# Designing a minibinder against a four helix bundle protein

The target is a four helix bundle protein from a Saprospiraceae bacterium.

Target sequence: MFDFEKLELYQLIKISNNKVLKYILTNSIPDKHLSNELRNSTLSIQLNLAEGTGRFLASEKKHFFTTARSSVFACVAILDILRGQDFIDSNTYSEFYNSYEQISKMLLGMYRNIKEE

Starting binder sequence: MTKEERFDELMAEARDVFGQAQEVGYEIDDVDDGDEEEEARLIARENRLVDRLDDLLDQIVELFA

In silico complex, binder last:
């Protein structure tokens, strides 16, 4: 049974990613490569959380939760580049940053709670 | 079909759809700046792949709910 904390984290990731992806579409970010890498990073968070949640082996869970968390860092790094290029204002960046910081903390908590088999 | 078998199926398709979306993204990156029709077609294809991925991930979550 999918426990409510994992569902809460999944929904937070989904909401945060959708806000970022909508921002990219609405603001027509001119750097196609950065836009693609940002999209890949946001989707990678969701994909790896889902896979880590569904795997049984502790080593696999650790891998996927670590990869999800690394994808959060990549996402924030690209957002910071876009902020430095003036495509994202500082207030918008801070809102995204705070959401992904919370996601990162929750992913770390899931990693630390993995039961060894 | 067991939950584990269904999870493996959904997860494999989700990984495949994610890879296809990545490939379309690289195709968009390579489109000539003046070819707006081709760019729009690739963006629409990418959006359908991302929508499919979102649906697959929702099914994975529902499987364990």
């Amino acid at each position: 049974m999918f426990d409510f904390e994992k569902l809460e984290l999944y929904q937070l990731i989904k909401i945060s990613n959708n806000k970022v992806l909508k921002y990219i579409l609405t603001n027509s970010i001119p750097d196609k490569h950065l836009s693609n890498e940002l999209r890949n990073s946001t989707l990678s968070i969701q994909l790896n959380l889902a896979e880590g949640t569904g795997r049984f082996l502790a080593s696999e869970k650790k891998h996927f939760f670590t990869t999800a968390r690394s994808s959060v860092f990549a996402c924030v790094a690209i957002l910071d580049i876009l902020r430095g290029q003036d495509f994202i204002d500082s207030n918008t960046y801070s809102e995204f940053y705070n959401s992904y910081e919370q996601i990162s903390k929750m992913l770390l908590g899931m990693y630390r709670n993995i039961k060894e088999e | 079909m067991t939950k584990e078998e269904r999870f493996d199926e959904l997860m494999a398709e989700a990984r495949d759809v994610f890879g296809q979306a990545q490939e379309v993204g690289y195709e968009i990156d390579d489109v000539d700046d003046g070819d707006e029709e081709e760019e729009a077609r690739l963006i629409a294809r990418e959006n359908r792949l991302v929508d499919r991925l979102d649906d697959l991930l929702d099914q994975i979550v529902e499987l364990f709910a």

All structures and outcomes here come from computing and comparing predicted complexes, not from measurement.

## Trial 1: F7L and D58P

The starting binder receives F7L in helix 1 and D58P in helix 2, and computed binding goes down sharply. Originally, F7 rests against target E51, G54 and R55, while D58 forms a hydrogen bond with target Y10 and a salt bridge with K14. The variant cannot be placed reliably, so its contacts are unknown. Proline removes the charge and probably disturbs the helix, but the smaller leucine may also contribute. The starting design remains the running best.

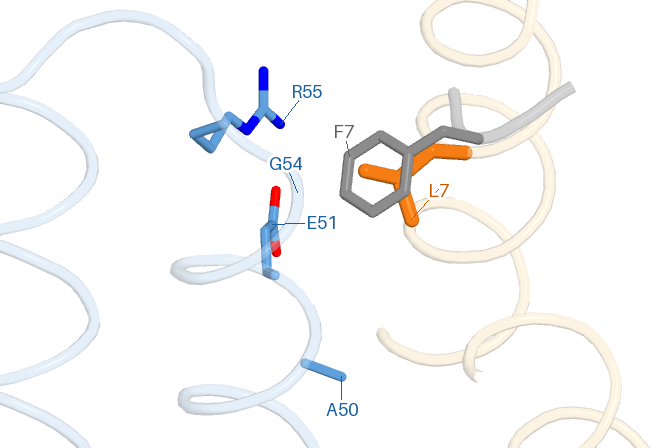
Binder replacement F7L, with the old side chain in gray, the new one in orange and target A50, E51, G54 and R55 in blue. These views use one predicted model apiece and draw its polar contacts as dashes; a bond that most other predictions lack is treated as absent in the text.

## Trial 2: M11E and L57Q

With M11E in helix 1 and L57Q in helix 2, the design comes out far behind in the prediction. In the running best, binder M11 lies against target L47 and E51, and binder L57 against target Q46 and L47. The variant has no dependable pose. Both replacements would bring polar groups toward the hydrophobic L47, and the glutamate might also repel E51, so either could be responsible.

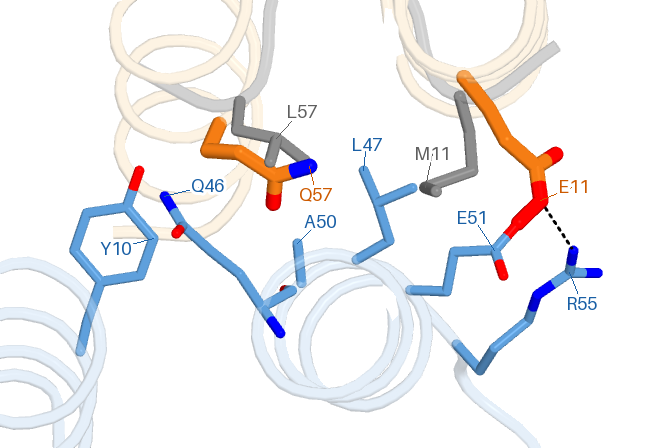
L57Q and M11E near target Y10, Q46, L47 and E51.

## Trial 3: F18Y and L57A

Pairing F18Y in helix 1 with L57A is disfavored by the calculation. Binder F18 covers target L43, S44 and L47, adjoining the surface that binder L57 occupies. Tyrosine adds a hydroxyl to this largely nonpolar patch, and alanine removes most of the leucine side chain. Either might spoil the fit, but the variant's placement is too uncertain to tell.

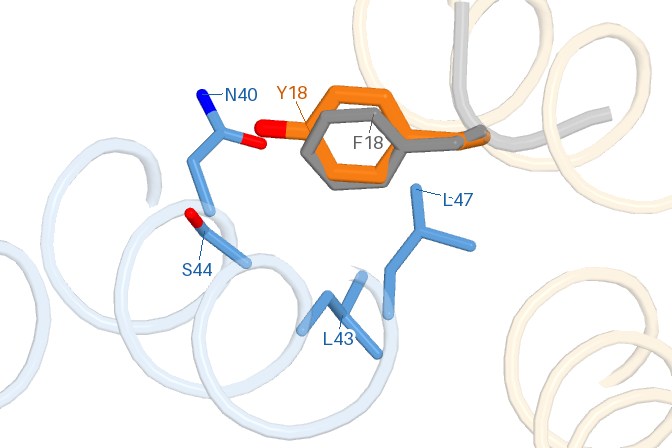
F18Y beside target N40, L43, S44 and L47.

## Trial 4: V50A and L57V

When helix 2 takes V50A and L57V, the modelled interface deteriorates greatly. Beforehand, V50 touches target L43, and L57 touches target Q46 and L47. No trustworthy arrangement emerges afterward. Both side chains stay nonpolar but shrink, which suggests that reach matters as well as hydrophobicity at one or both positions.

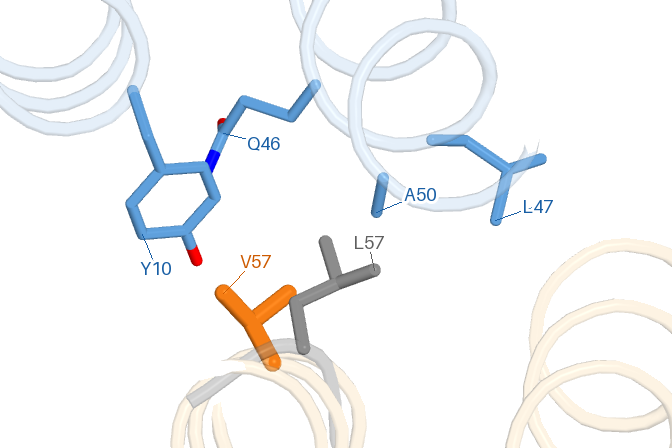
L57V, superimposed on the earlier design's pose, near target Y10, Q46, L47 and A50.

## Trial 5: M11I and E46L

M11I in helix 1 comes with E46L in helix 2, and computed binding goes up sharply. Binder I11 keeps methionine's contact with target E51 but not with L47. Binder L46 gives up the salt bridge to target R39 yet still lies against it, plausibly using the nonpolar stretch of the arginine side chain.

Elsewhere, binder D54 gains a hydrogen bond to target Q46, binder D58 a backbone hydrogen bond to target Y10, and binder I60 a contact with target A50. Helix 2 may be seated better, although neither replacement can be credited alone. Both enter the new running best.

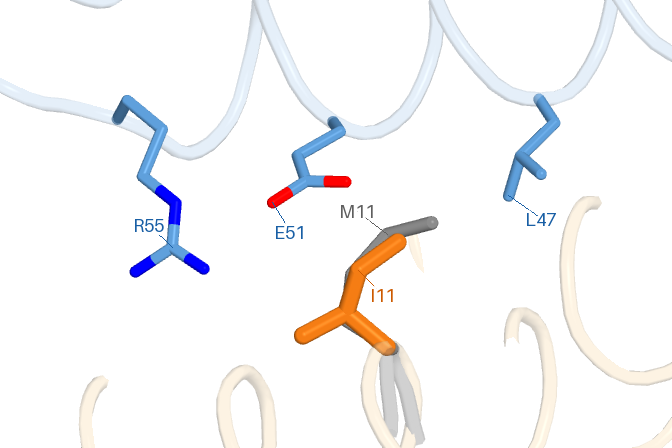
M11I with target L47, E51 and R55.

## Trial 6: F18M

F18M on its own comes out behind in the prediction. Methionine retains the contacts with target L43 and L47 and exchanges S44 for N40. A flat, rigid ring probably covers this patch better than a flexible chain does. The binder keeps F18.

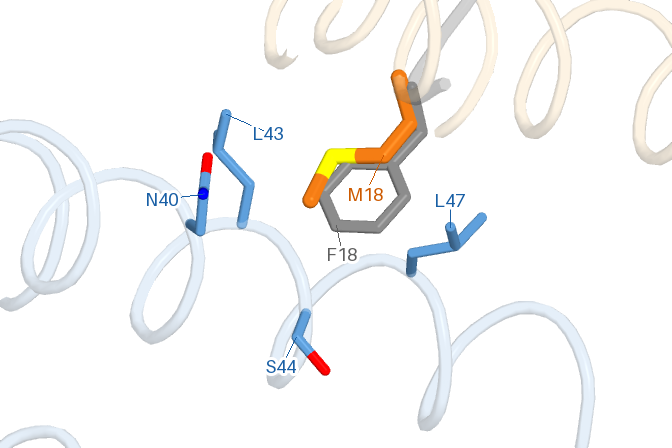
F18M facing target N40, L43, S44 and L47.

## Trial 7: E4K

E4K, near the start of helix 1, leaves computed binding about the same. The glutamate touches target F56, whereas the lysine finds no lasting partner. That contact appears to contribute little, since losing it and reversing the charge has no clear cost. The running best is unchanged.

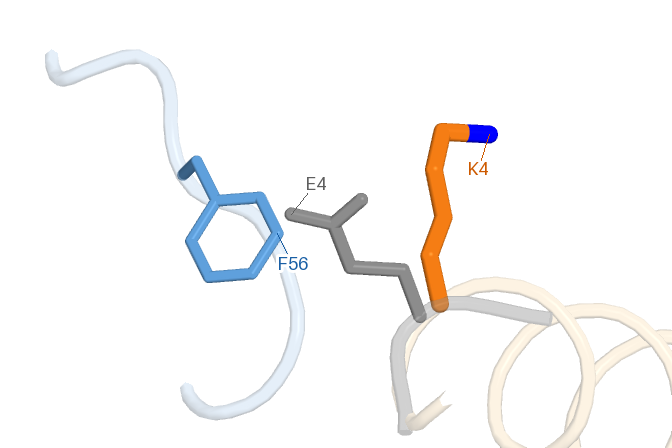
E4K and target F56.

## Trial 8: L57E

The single replacement L57E is strongly disfavored by the calculation. In the running best, binder L57 sits among target Y10, Q46 and L47. Glutamate keeps these neighbors, adds A50, and hydrogen-bonds to Q46 and the backbone of L47. Meanwhile, binder D54 loses its salt bridge to target K14.

Extra contacts need not mean a better interface. Burying a carboxylate strips away its water, a cost that the new bonds probably fail to repay. Leucine stays.

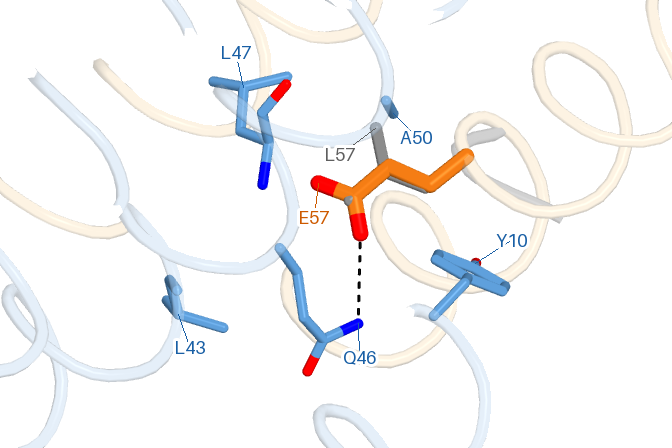
L57E among target Y10, L43, Q46, L47 and A50.

## Trial 9: F7Q and D29N

With F7Q and D29N, at opposite ends of helix 1, computed binding goes down steeply. Binder Q7 touches target G54 and hydrogen-bonds to its backbone, but lacks the ring's contacts with E51 and R55. The salt bridge from binder D8 to target R55 also disappears. Binder N29 stays against target H33 while losing aspartate's contact with K32. Removing the aromatic surface is a plausible cause, though neutralizing position 29 may matter too.

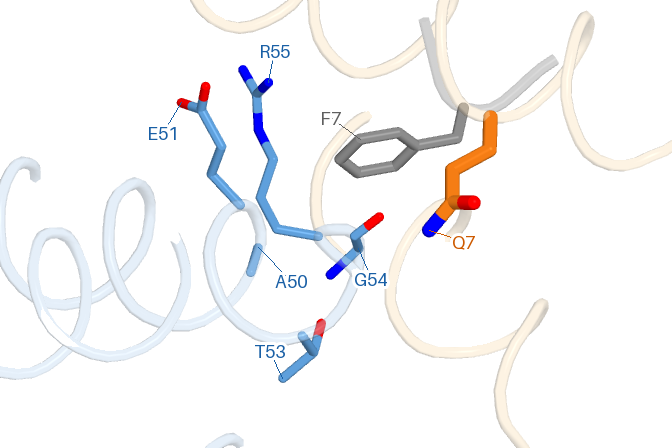
F7Q near target E51, G54 and R55.

## Trial 10: D29E

With D29E alone, the modelled interface improves. Aspartate only leans against target K32 and H33. Glutamate preserves those contacts, extends to N36, and forms hydrogen bonds with H33 and N36. The charge is the same, so the extra methylene probably helps by bringing the carboxylate within bonding distance. D29E joins the running best.

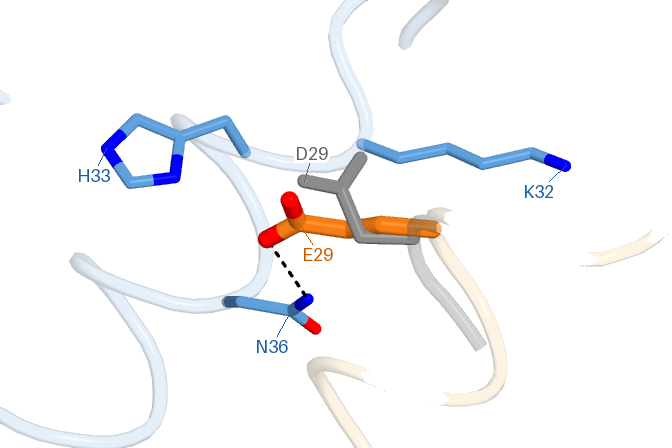
D29E beside target K32, H33 and N36.

## Trial 11: F7Y and V50I

F7Y together with V50I comes out roughly level in the prediction. Binder Y7 remains over target E51 and G54 and hydrogen-bonds to R55 and the E51 backbone. Binder I50 adds target R39 to valine's contact with L43.

However, the binder loses the salt bridge from D8 to target R55, the hydrogen bond from R15 to target N48, and the contact from Q22 to target N40. Gains and losses may cancel, and the pair is not adopted.

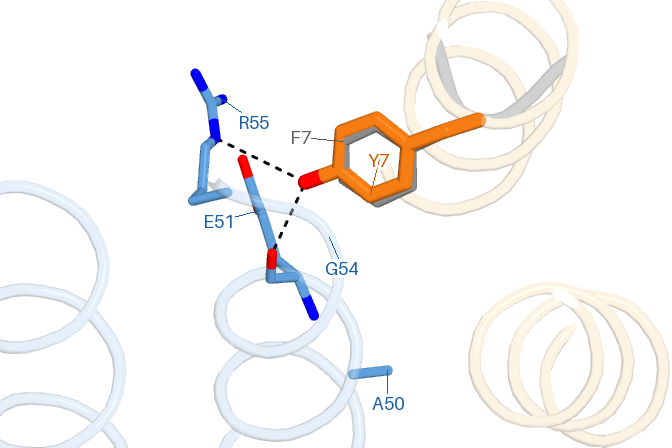
F7Y with target A50, E51, G54 and R55.

## Trial 12: V50I and D54Q

V50I is now paired with D54Q, a turn farther along helix 2, and computed binding goes up. Binder I50 again spans target R39 and L43. Binder Q54 gives up aspartate's salt bridge to target K14, keeps the hydrogen bond to Q46 while settling against that residue, and adds a hydrogen bond to N18.

Binder D58 also comes to lie against target Y10, while binder Q22 and G25 lose their links to target N40 and N36, respectively. Since V50I brings no net gain in trial 11, glutamine may be the larger contributor, but F7Y could have masked a benefit there. Both replacements pass into the running best.

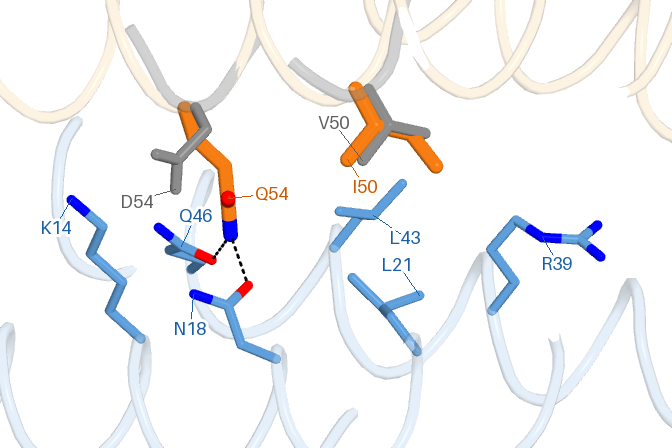
D54Q and V50I near target K14, N18, R39, L43 and Q46.

## Trial 13: R15Y and E39D

R15Y in helix 1 and E39D in helix 2 are, as a pair, neither favored nor disfavored by the calculation. Binder R15 touches target L47, hydrogen-bonds to N48 and forms a salt bridge with E51. Tyrosine instead lies against L47 and E51 and hydrogen-bonds to the latter, apparently a fair exchange. Binder D39 preserves the salt bridge to target K32. Neither replacement is retained.

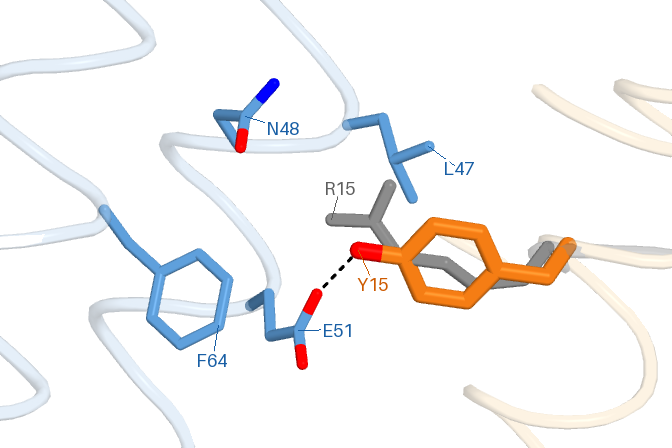
R15Y with the target's L47, N48, E51 and F64.

## Trial 14: Y26A and Q54L

After Y26A in helix 1 and Q54L, computed binding is essentially unchanged. Binder Y26 only grazes target N36, E37 and N40, so alanine, still brushing N36, removes little. Binder L54 forfeits the hydrogen bonds to target N18 and Q46 and makes only faint contacts. Binder L57 and D58 also cease to rest against target Y10.

The contacts do not explain why these losses are tolerated, but the result cautions against treating glutamine's hydrogen bonds as essential. The running best stands.

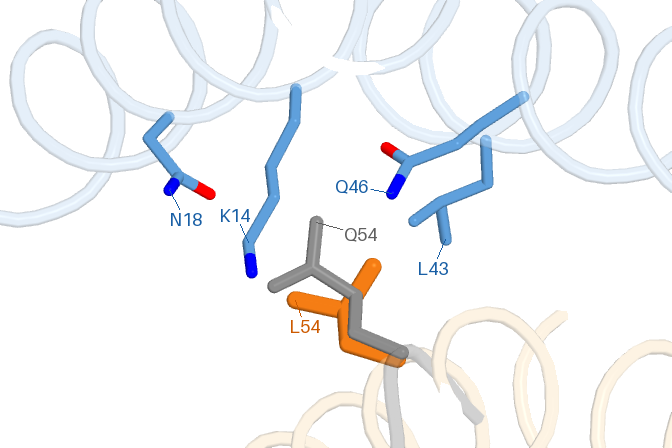
Q54L near target K14, N18, L43 and Q46.

## Trial 15: E29Y and Q54S

The design carrying E29Y and Q54S comes out behind in the prediction. Binder Y29 still meets target K32 and H33, but without glutamate's hydrogen bonds to H33 and N36. Binder S54 loses the bonds to target N18 and Q46 and scarcely reaches the surface. Either the missing carboxylate or the shorter side chain could account for the decline.

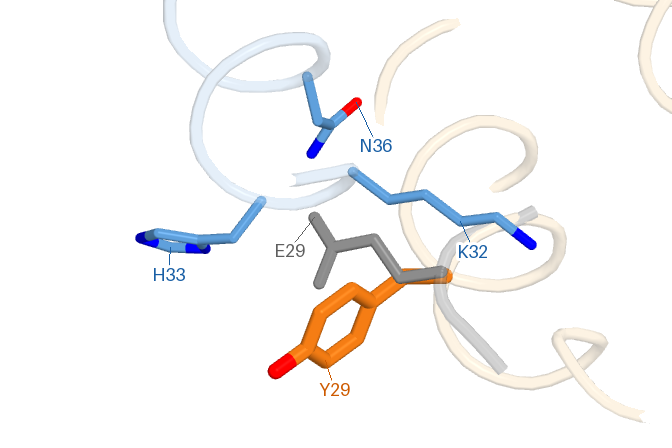
E29Y beside target K32, H33 and N36.

## Trial 16: D33M

D33M, in the loop between the binder's helices, leaves the modelled interface about as good as before. Aspartate has only a glancing contact with target K32, and methionine has no consistent one. This position seems peripheral, and the replacement is not carried forward.

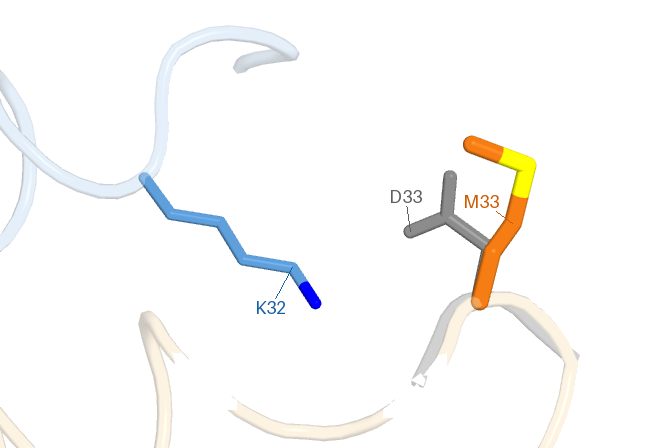
D33M and target K32.

## Trial 17: I11L

With I11L, computed binding holds about steady. Both isomers rest against target E51, although with leucine, nearby binder R15 loses its contact with target L47 and its hydrogen bond to N48. Position 11 apparently accepts either branched hydrophobic shape. The running best keeps isoleucine.

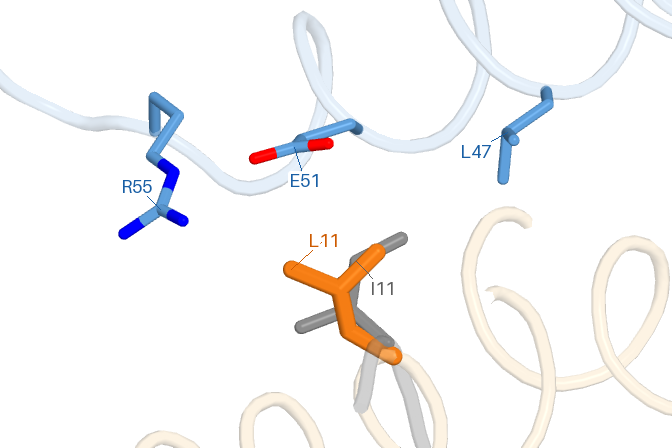
I11L near target L47, E51 and R55.

## Trial 18: R15N and F64L

R15N is combined with F64L, at the end of helix 2, and the modelled interface deteriorates severely. In the running best, binder R15 engages target L47, N48 and E51, and binder F64 covers target G54. The variant's position on the target is unresolved. Asparagine lacks the reach of arginine or tyrosine, and leucine may cover the exposed backbone at a glycine less well than a ring. Their effects cannot be separated.

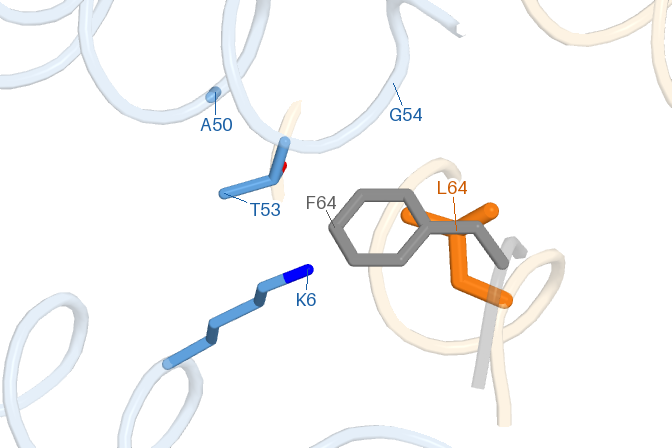
F64L, overlaid on the earlier design's pose, with target K6, A50, T53 and G54.

## Trial 19: I28Q and Q54N

The combination of I28Q, late in helix 1, and Q54N is disfavored by the calculation. Binder I28 hardly meets target K32, whereas Q28 makes a backbone hydrogen bond to it, and binder G25 regains its backbone bond to target N36. Binder N54 still bonds to target Q46 but no longer to N18.

Binder D58 also loses its packing against target Y10, as does binder V61 against target A50. Shortening residue 54 may loosen helix 2, although I28Q could share responsibility. Neither is kept.

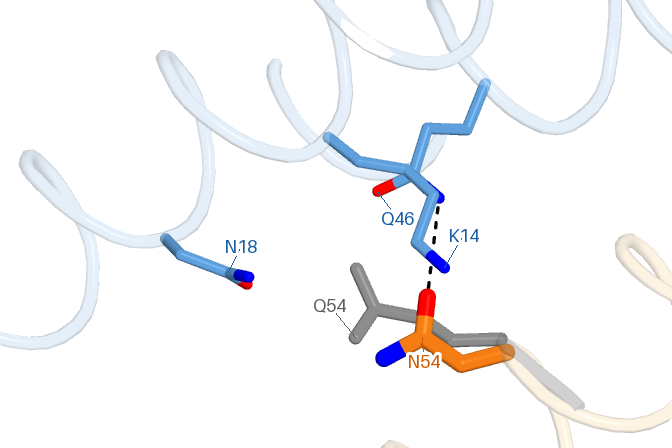
Q54N near target K14, N18 and Q46.

## The overall best design

The running best from trial 12 is the best overall. It carries M11I, D29E, E46L, V50I and D54Q, comes out far ahead of the start in the prediction, and has a confidently modelled interface.

Final binder sequence: MTKEERFDELIAEARDVFGQAQEVGYEIEDVDDGDEEEEARLIARLNRLIDRLQDLLDQIVELFA

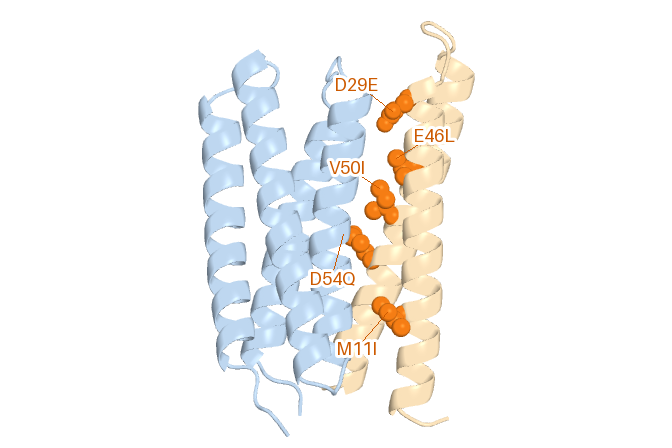
The whole final complex, with the target in pale blue, the binder in pale orange and side chains that differ from the start as orange spheres.

## What this target wants from a binder

The predictions favor a hydrophobic center over target L43 and L47, supplied by binder F18, I50, L53 and L57. Single replacements support phenylalanine over methionine at 18 and, strongly, leucine over glutamate at 57. Every variant lacking L57 falls behind. Beside this center, branched nonpolar residues suit binder positions 11 and 46, against target E51 and R39, although their benefit is seen only jointly.

Around target G54, the calculation appears to prefer aromatic rings at binder positions 7 and 64. Binder position 15 seems to need a large side chain able to bond with target E51, such as arginine or tyrosine. These inferences rest on paired replacements.

Among the polar contacts, the predictions favor reach. Glutamate suits binder position 29, facing target H33 and N36. Glutamine suits binder position 54, facing target N18 and Q46, though leucine is tolerated alongside Y26A. The best design also retains salt bridges from binder E39 to target K32 and from binder D58 to target K14.

The predictions argue against placing charge in the hydrophobic center, shrinking its side chains, shortening residue 54 or, probably, putting proline in helix 2. The replacements tried at binder positions 4 and 33 make little computed difference.